# Mutating a minibinder against a Rhizobium Rap1a/Tai family immunity protein

The target is a Rap1a/Tai family immunity protein from Rhizobium, or possibly one domain of it.

Target sequence: MKRWGLALVAAMTASTAQAGFFNGNDLYKNCTQSGSNSFMTGYVSGWVDKWQFDSYHVGEAARQKNKQSAPNADLMVEMVFLGVAIEGDICMPEKATAGQVADVFCKYLKDNPAQRAESGNMLLGKALAASFSCSN

Starting binder sequence: MREEIKRYARESFPDKEARERLIRRLKRFFKKVIDDEDVDSFLSALESLFERYKDPDSEEARLAAIMYEALEEYKAER

Here is the predicted structure of the unmutated complex.
């Protein structure tokens, strides 16, 4: 890699290394709040909505690539694997409420104090996979 | 061919429990995104990818093999 190429890549990756506004310590402070308008219910609702949208969008893109007359098998494999990675091992119950998800997340944060320095978006994914795994 | 791909997948993902979990996650994703009429064309694409990249061993061949196994199971369960 040329030094100029390395500098460009490093600059781009460094600017987004801490994606997300909150870590687990920031979020745990909100676990004593209650009600449908709590900060935590808003946070988890946004996360779950984005997670569902991303899963759908990657799925649609993979479907379109499978239908092309000159298929790019490399790209299709990467897109499917990306979609599986985005879903994680999370099987969200159809009737789960934002309040229930917030409770699950707060319990996870309470039970895992050593991990609270991690980003909130990663911790929520872990919490949901632990509570709503796709074991079946 | 199918037996070669299956053996390759087992060798590439030697932890049986992890491999079976990955296969289940792949099958669940296929149910959401692959139309039934497209299953055979996707199997053919995976087979072509596997053949192209199996020598020398590659991440592409590894992924194609496990996805092929998962999609074969998905097809058989319909």
């Amino acid at each position: 890699m040329k030094r100029w190429g390395l500098a460009l890549v490093a600059a781009m990756t460094a600017s987004t290394a801490q994606a997300g506004f909150f870590n687990g310590n920031d979020l745990y402070k909100n676990c004593t709040q209650s009600g449908s308008n709590s900060f935590m219910t808003g946070y988890v609702s946004g996360w779950v909505d984005k997670w569902q949208f991303d899963s759908y969008h990657v799925g649609e893109a993979a479907r379109q690539k499978n239908k092309q007359s000159a298929p790019n098998a490399d790209l299709m494999v990467e897109m499917v694997f990306l979609g599986v990675a985005i879903e994680g091992d999370i099987c969200m119950p159809e009737k789960a409420t934002a309040g229930q998800v917030a409770d699950v997340f707060c319990k996870y944060l309470k039970d895992n104090p050593a991990q609270r320095a991690e980003s909130g978006n990663m911790l929520l994914g872990k919490a949901l996979a632990a509570s709503f795994s796709c074991s079946n | 061919m199918r037996e070669e791909i299956k053996r390759y997948a087992r060798e590439s993902f030697p932890d049986k429990e992890a491999r079976e979990r990955l296969i289940r996650r792949l099958k669940r994703f296929f149910k959401k995104v692959i139309d039934d009429e497209d299953v055979d064309s996707f199997l053919s694409a995976l087979e072509s990818l596997f053949e192209r990249y199996k020598d020398p061993d590659s991440e592409e061949a590894r992924l194609a093999a496990i996805m092929y196994e998962a999609l074969e199971e998905y097809k058989a369960e319909r």

Every structure and binding outcome here comes from computational prediction rather than measurement.

## The surface around target V77, F81 and V84

Candidate 1 carries the binder mutations L26→D and L63→Y. In the starting design, both leucines rest against target F81, and L63 also meets target V77. The pair is predicted to be severely damaging, and no reliable bound arrangement emerges. A carboxylate beside a nonpolar surface or crowding by the tyrosine could be responsible, but the two effects cannot be separated.

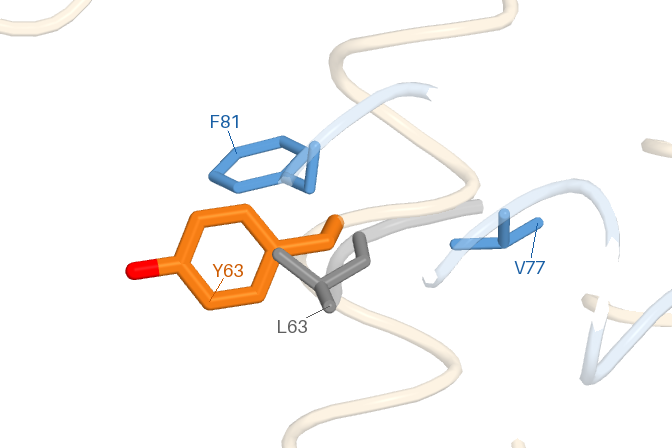
Binder L63→Y, overlaid on the earlier design's pose near target V77 and F81, with the old side chain gray, the new one orange and target residues blue. In every panel, a dashed line is a polar contact in that particular model; only those that persist from model to model count as bonds in the text.

Candidate 2 combines R25→E, Y53→K and M67→L. Binder R25 lies against target V84 and hydrogen-bonds to its backbone, Y53 grazes target D74, and M67 covers target V77, V80 and F81. Predicted affinity falls steeply, leaving the binder's placement uncertain. Branched leucine may fit the patch less well than flexible methionine, though either charge change could also contribute.

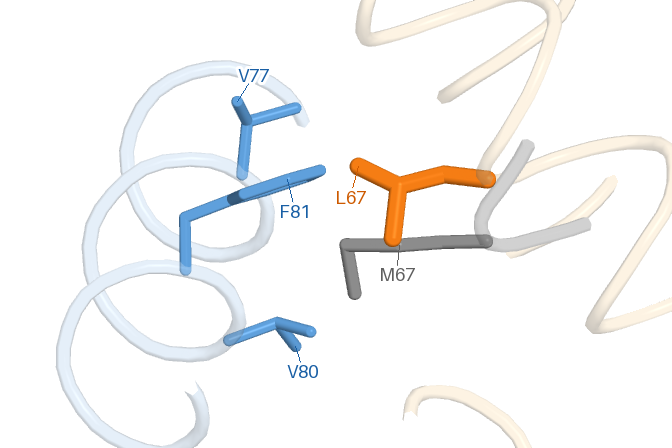
Binder M67→L beside target V77, V80 and F81.

## The side facing target G59, R63 and N66

Candidate 3 makes K32→E and A45→V. Binder K32 forms a salt bridge with target E87 and a backbone hydrogen bond to target R63, while A45 just reaches target A73. The mutations are predicted to be highly damaging. With no dependable complex to inspect, repulsion between the new glutamate and target E87 is a plausible cause, as is the poorer helix-forming tendency of valine.

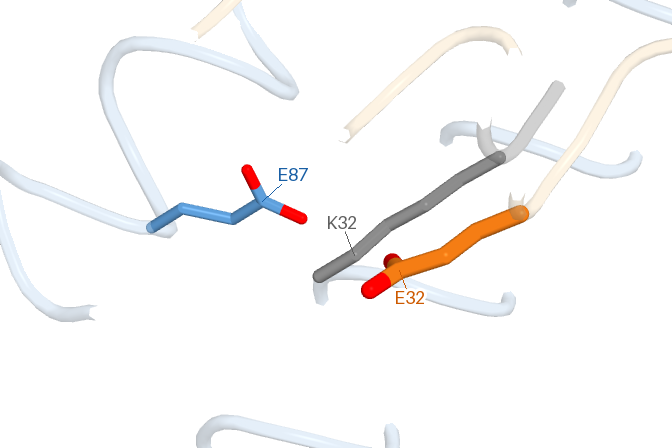
Binder K32→E and target E87.

Candidate 4 introduces V33→Q and F42→N. Binder V33 sits against target G59, with a backbone hydrogen bond to target R63, and F42 contacts target N66, M76 and V80. The pair is predicted to be tolerated, but brings no clear gain and is not kept. Q33 still meets G59, N42 hydrogen-bonds to N66, and binder L46 and M67 now reach target M76. These contacts may offset the loss of the aromatic ring.

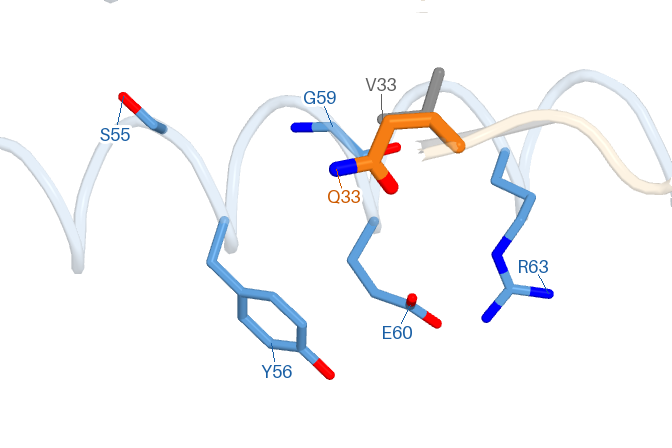
Binder V33→Q among target S55, Y56, G59, E60 and R63.

Candidate 5 tries V33→D with S41→Q and A45→Y. Alongside the contacts of V33 with target G59 and R63, binder S41 brushes target N66 and A45 brushes target A73. Predicted affinity falls sharply, and the complex cannot be modelled with confidence. Since candidate 4 accommodates glutamine at position 33, polarity alone is an unlikely explanation. Aspartate's charge or the added bulk at the other sites may matter more.

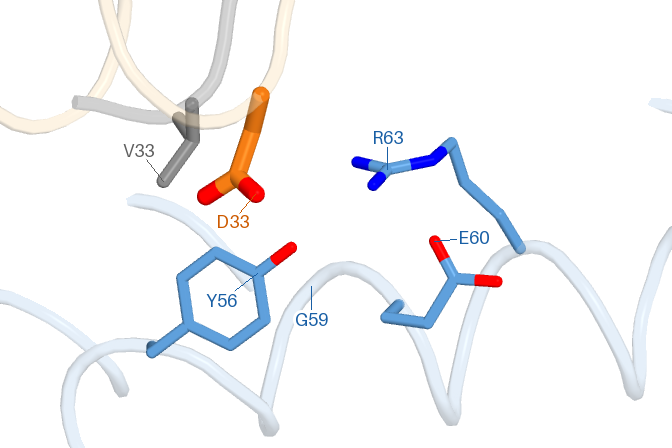
Binder V33→D with target Y56, G59, E60 and R63.

## Along the target helix from D74 to V84

Candidate 6 has the single mutation R52→I, replacing an arginine that forms a salt bridge with target D74. Predicted affinity holds about level, and the starting design remains the current lead. I52 makes no consistent contact with the target, which suggests that the salt bridge contributes little. Exposed ion pairs often gain little over their interactions with water.

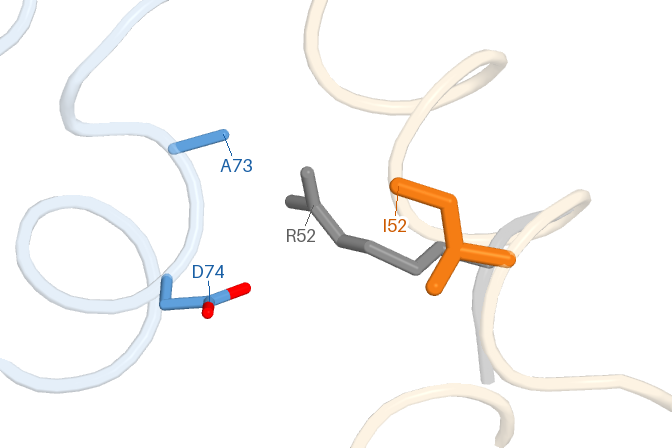
Binder R52→I near target A73 and D74.

Candidate 7 makes L22→F at a leucine that leans on target F81. The mutation is predicted to be damaging. F22 only skims target V84, and neighbouring binder L26 also loses its contact with F81. The larger, rigid ring probably cannot occupy the leucine's space and disturbs the packing nearby.

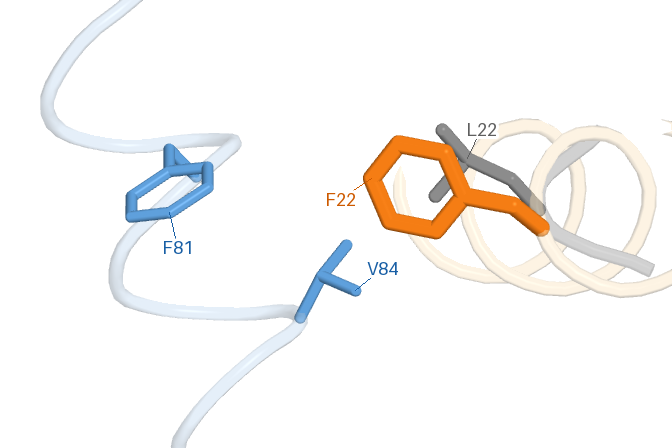
Binder L22→F with target F81 and V84.

Candidate 8 pairs R52→F with I66→V. Binder R52 bridges to target D74, and I66 lies at the fringe of target F81. Together they are predicted to be tolerated, without displacing the current lead. F52 finds no lasting partner, and V66 keeps a glancing contact with F81. Both positions appear peripheral to the interface.

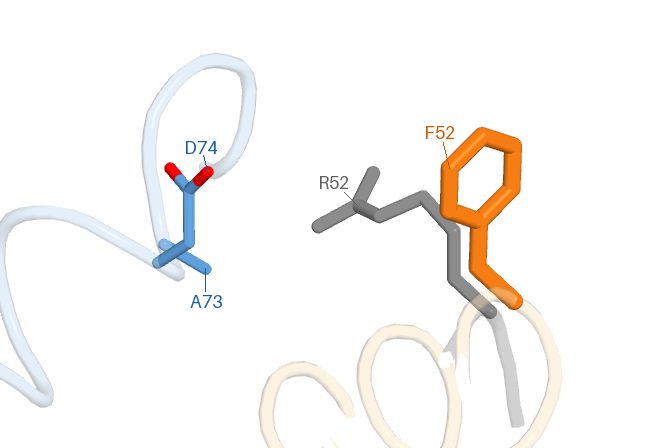
Binder R52→F near target A73 and D74.

Candidate 9 carries R25→N, D35→Y and M67→W. Binder R25 contacts target V84 and its backbone, loop residue D35 forms salt bridges with target R63 and K67, and M67 lies across target V77, V80 and F81. Predicted affinity falls far below that of the current lead, and no trustworthy binding mode remains. Tryptophan may be too large for the methionine's site, although the altered polar contacts could share the blame.

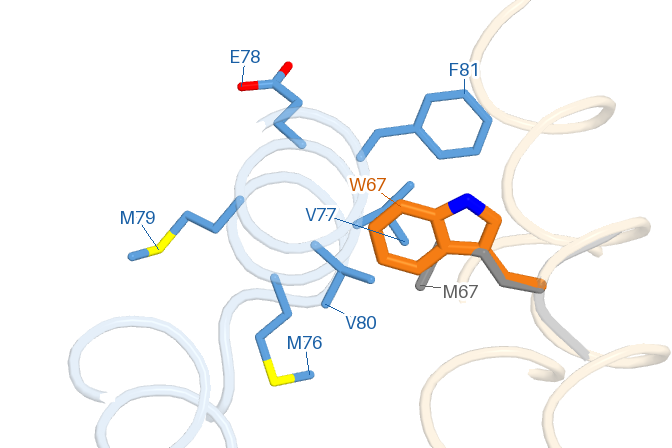
Binder M67→W, overlaid on the earlier design's pose, with target M76, V77, E78, M79, V80 and F81.

Candidate 10 makes L63→K in the binder's fourth helix, where the leucine touches target V77 and F81. This is predicted to be advantageous, and the candidate becomes the current lead. K63 keeps both contacts and adds a salt bridge with target E78, while binder R25 gains a hydrogen bond to the backbone of target G88. Lysine likely suits this boundary because its hydrocarbon stem can stand in for leucine while its charged tip reaches the acid.

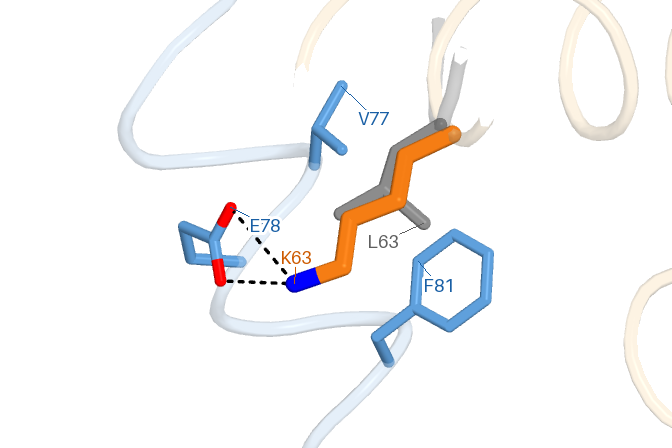
Binder L63→K with target V77, E78 and F81.

## The binder's second helix and the neighbouring target loops

Candidate 11 adds R28→L, E37→Y and M67→W to the current lead. Binder R28 rests on target C91 and C134, E37 pairs with target K67, and M67 occupies the target patch around V80. The combination is predicted to be severely damaging, with no reliable placement of the binder. Both candidates containing W67 fare badly, which is consistent with crowding, but neither isolates that mutation.

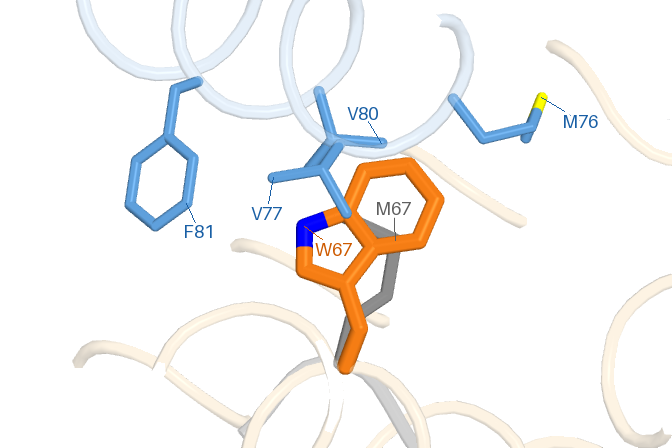
Binder M67→W beside target M76, V77, V80 and F81.

Candidate 12 combines F13→V and R25→A. Binder F13 sits in a loop without regular target contact, whereas R25 lies against target V84 and G88 and hydrogen-bonds to their backbones. Predicted affinity rises, and both mutations join K63 in the current lead. V13 stays clear of the target and A25 still touches V84. Binder R28 trades its contact with target C91 for a salt bridge to target D89, and binder V33 gains packing against target R63. The hydrogen bonds of R25 thus appear dispensable. A smaller residue may let its neighbours settle better, though an indirect effect of V13 is also possible.

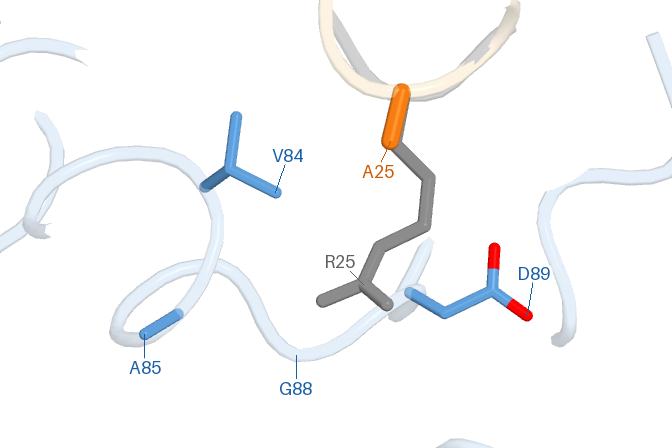
Binder R25→A with target V84, A85, G88 and D89.

Candidate 13 makes L26→Y, where the leucine now contacts target V84. Predicted affinity falls. Y26 reaches target V80 as well as V84, and binder F30 also picks up V80, but binder L22 loses target F81 and binder L49 loses target D74. As with phenylalanine at position 22, an aromatic ring seems to shift the surrounding fit.

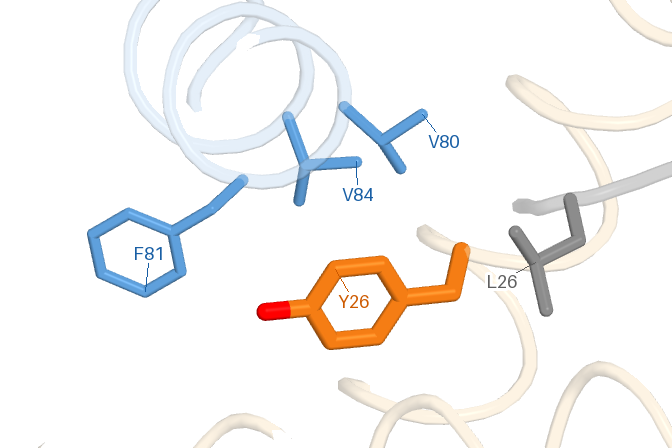
Binder L26→Y beside target V80, F81 and V84.

Candidate 14 carries R24→S, R28→L and F29→T. Binder R24 lightly touches target S135 and N136. R28 bridges to target D89, rests on C134 and hydrogen-bonds to the N136 backbone. F29 spreads across target V58, G59, A62, V80, G83, V84 and E87. The set is predicted to be damaging. S24 has no stable contact, L28 retains only C134, and T29 only V80. Binder F30 gains target V80, while V33 loses its packing on target R63. The missing polar contacts of R28 and the short reach of threonine are both plausible causes.

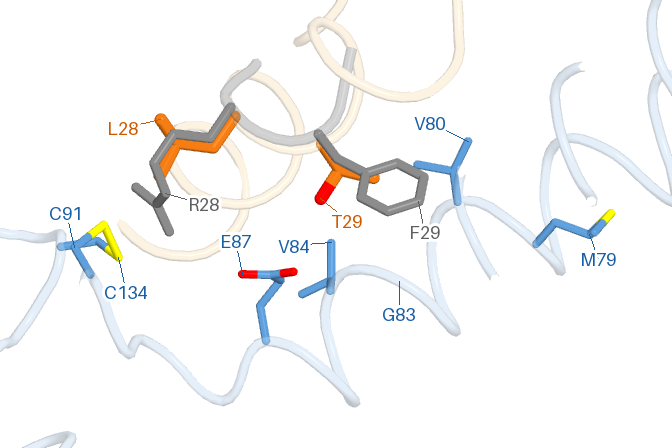
Binder F29→T and R28→L with target M79, V80, G83, V84, E87, C91 and C134.

Candidate 15 introduces R21→K, F29→Q and D35→E. Binder R21 has no steady partner, F29 spans the target surface from G59 across to V84 and E87, and D35 bridges to target R63 and K67. The combination is predicted to be advantageous, and all three mutations enter the current lead. K21 forms a salt bridge with target D89 and touches S135. Q29 lies on target V80, G83 and V84 and hydrogen-bonds to the G83 backbone, while E35 only grazes R63. Binder R28 moves from target D89 to E87 and regains C91, as binder K32 loses its bridge to E87 and V33 its packing on R63. Glutamine may supply a reach that threonine lacks, but the gain could equally come from the rearranged salt bridges.

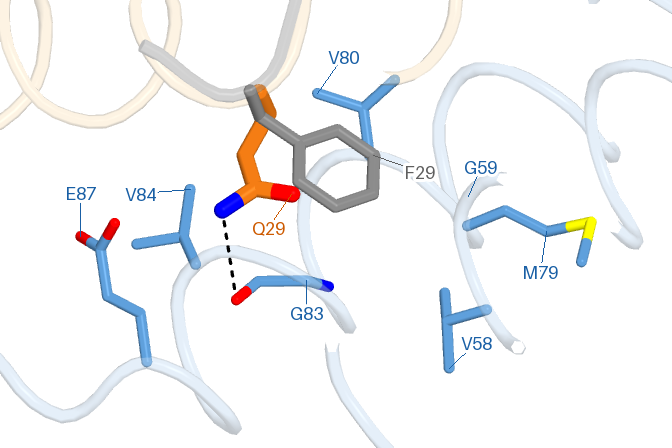
Binder F29→Q among target V58, G59, M79, V80, G83, V84 and E87.

## The acidic edge at target D74 and E78

Candidate 16 makes R52→K and E60→K. In the current lead, binder R52 only brushes target D74, and E60 has no persistent target contact. Predicted affinity is essentially unchanged, so neither mutation is retained. K52 makes no steady contact, while K60 lies against D74 and forms salt bridges with target D74 and E78. Binder R28 loses target C91. The contacts do not explain why the new ion pairs bring no benefit, though the cost of removing water from the charges may cancel it.

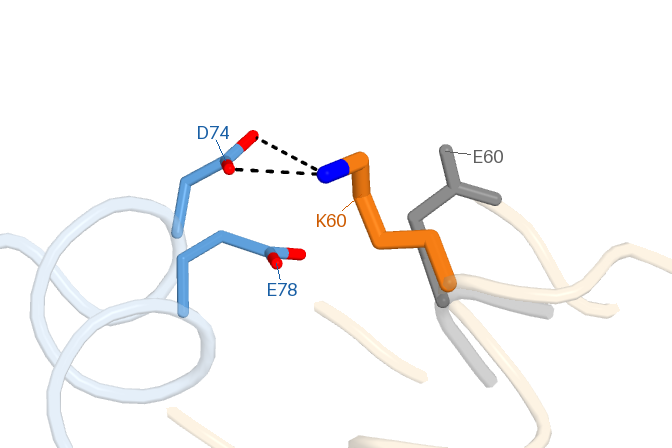
Binder E60→K with target D74 and E78.

## The interface as a whole

The best design is candidate 15, which carries F13→V, R21→K, R25→A, F29→Q, D35→E and L63→K. Its predicted binding is far better than that of the starting design, and its interface is modelled with confidence.

Final binder sequence: MREEIKRYARESVPDKEAREKLIRALKRQFKKVIEDEDVDSFLSALESLFERYKDPDSEEARKAAIMYEALEEYKAER

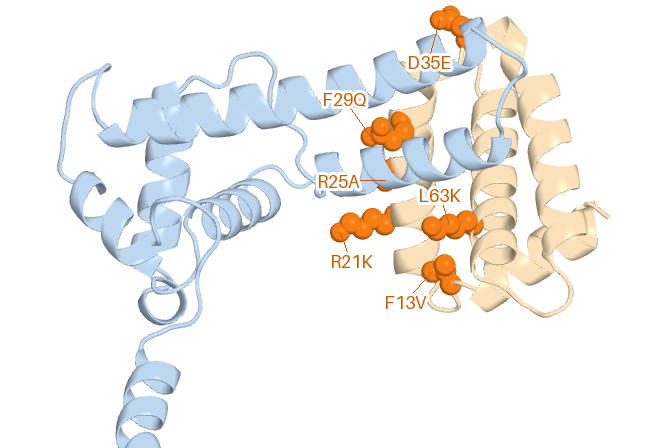
The whole final complex, with the target pale blue, the binder pale orange and side chains that differ from the start as orange spheres.

The predictions favor a binder that covers target V77, V80, F81 and V84 with closely fitting nonpolar side chains. Binder L22, L26, F30 and M67 supply these, and alanine suffices at position 25. On the flanks, binder V33 meets target G59 and A62, F42 meets target M76, and L49 meets target A73 and D74. Positions 33 and 42 also accept neutral amides when changed together.

Around this core, the predictions favor long side chains that pack with their stems and bond with their tips. The clearest case is binder K63 reaching target E78, the only gain isolated by a single mutation. Binder K21 paired with target D89, R28 with target E87, and Q29 with the target G83 backbone follow the same pattern, but are supported only as a group. Salt bridges from binder positions 52 and 60 make little predicted difference.

The predictions argue most directly against the aromatic replacements tried at binder positions 22 and 26. Acidic residues at 25, 26, 32 or 33, leucine at 28, larger residues at 45, and leucine or tryptophan at 67 also merit caution, although each appears only alongside other mutations.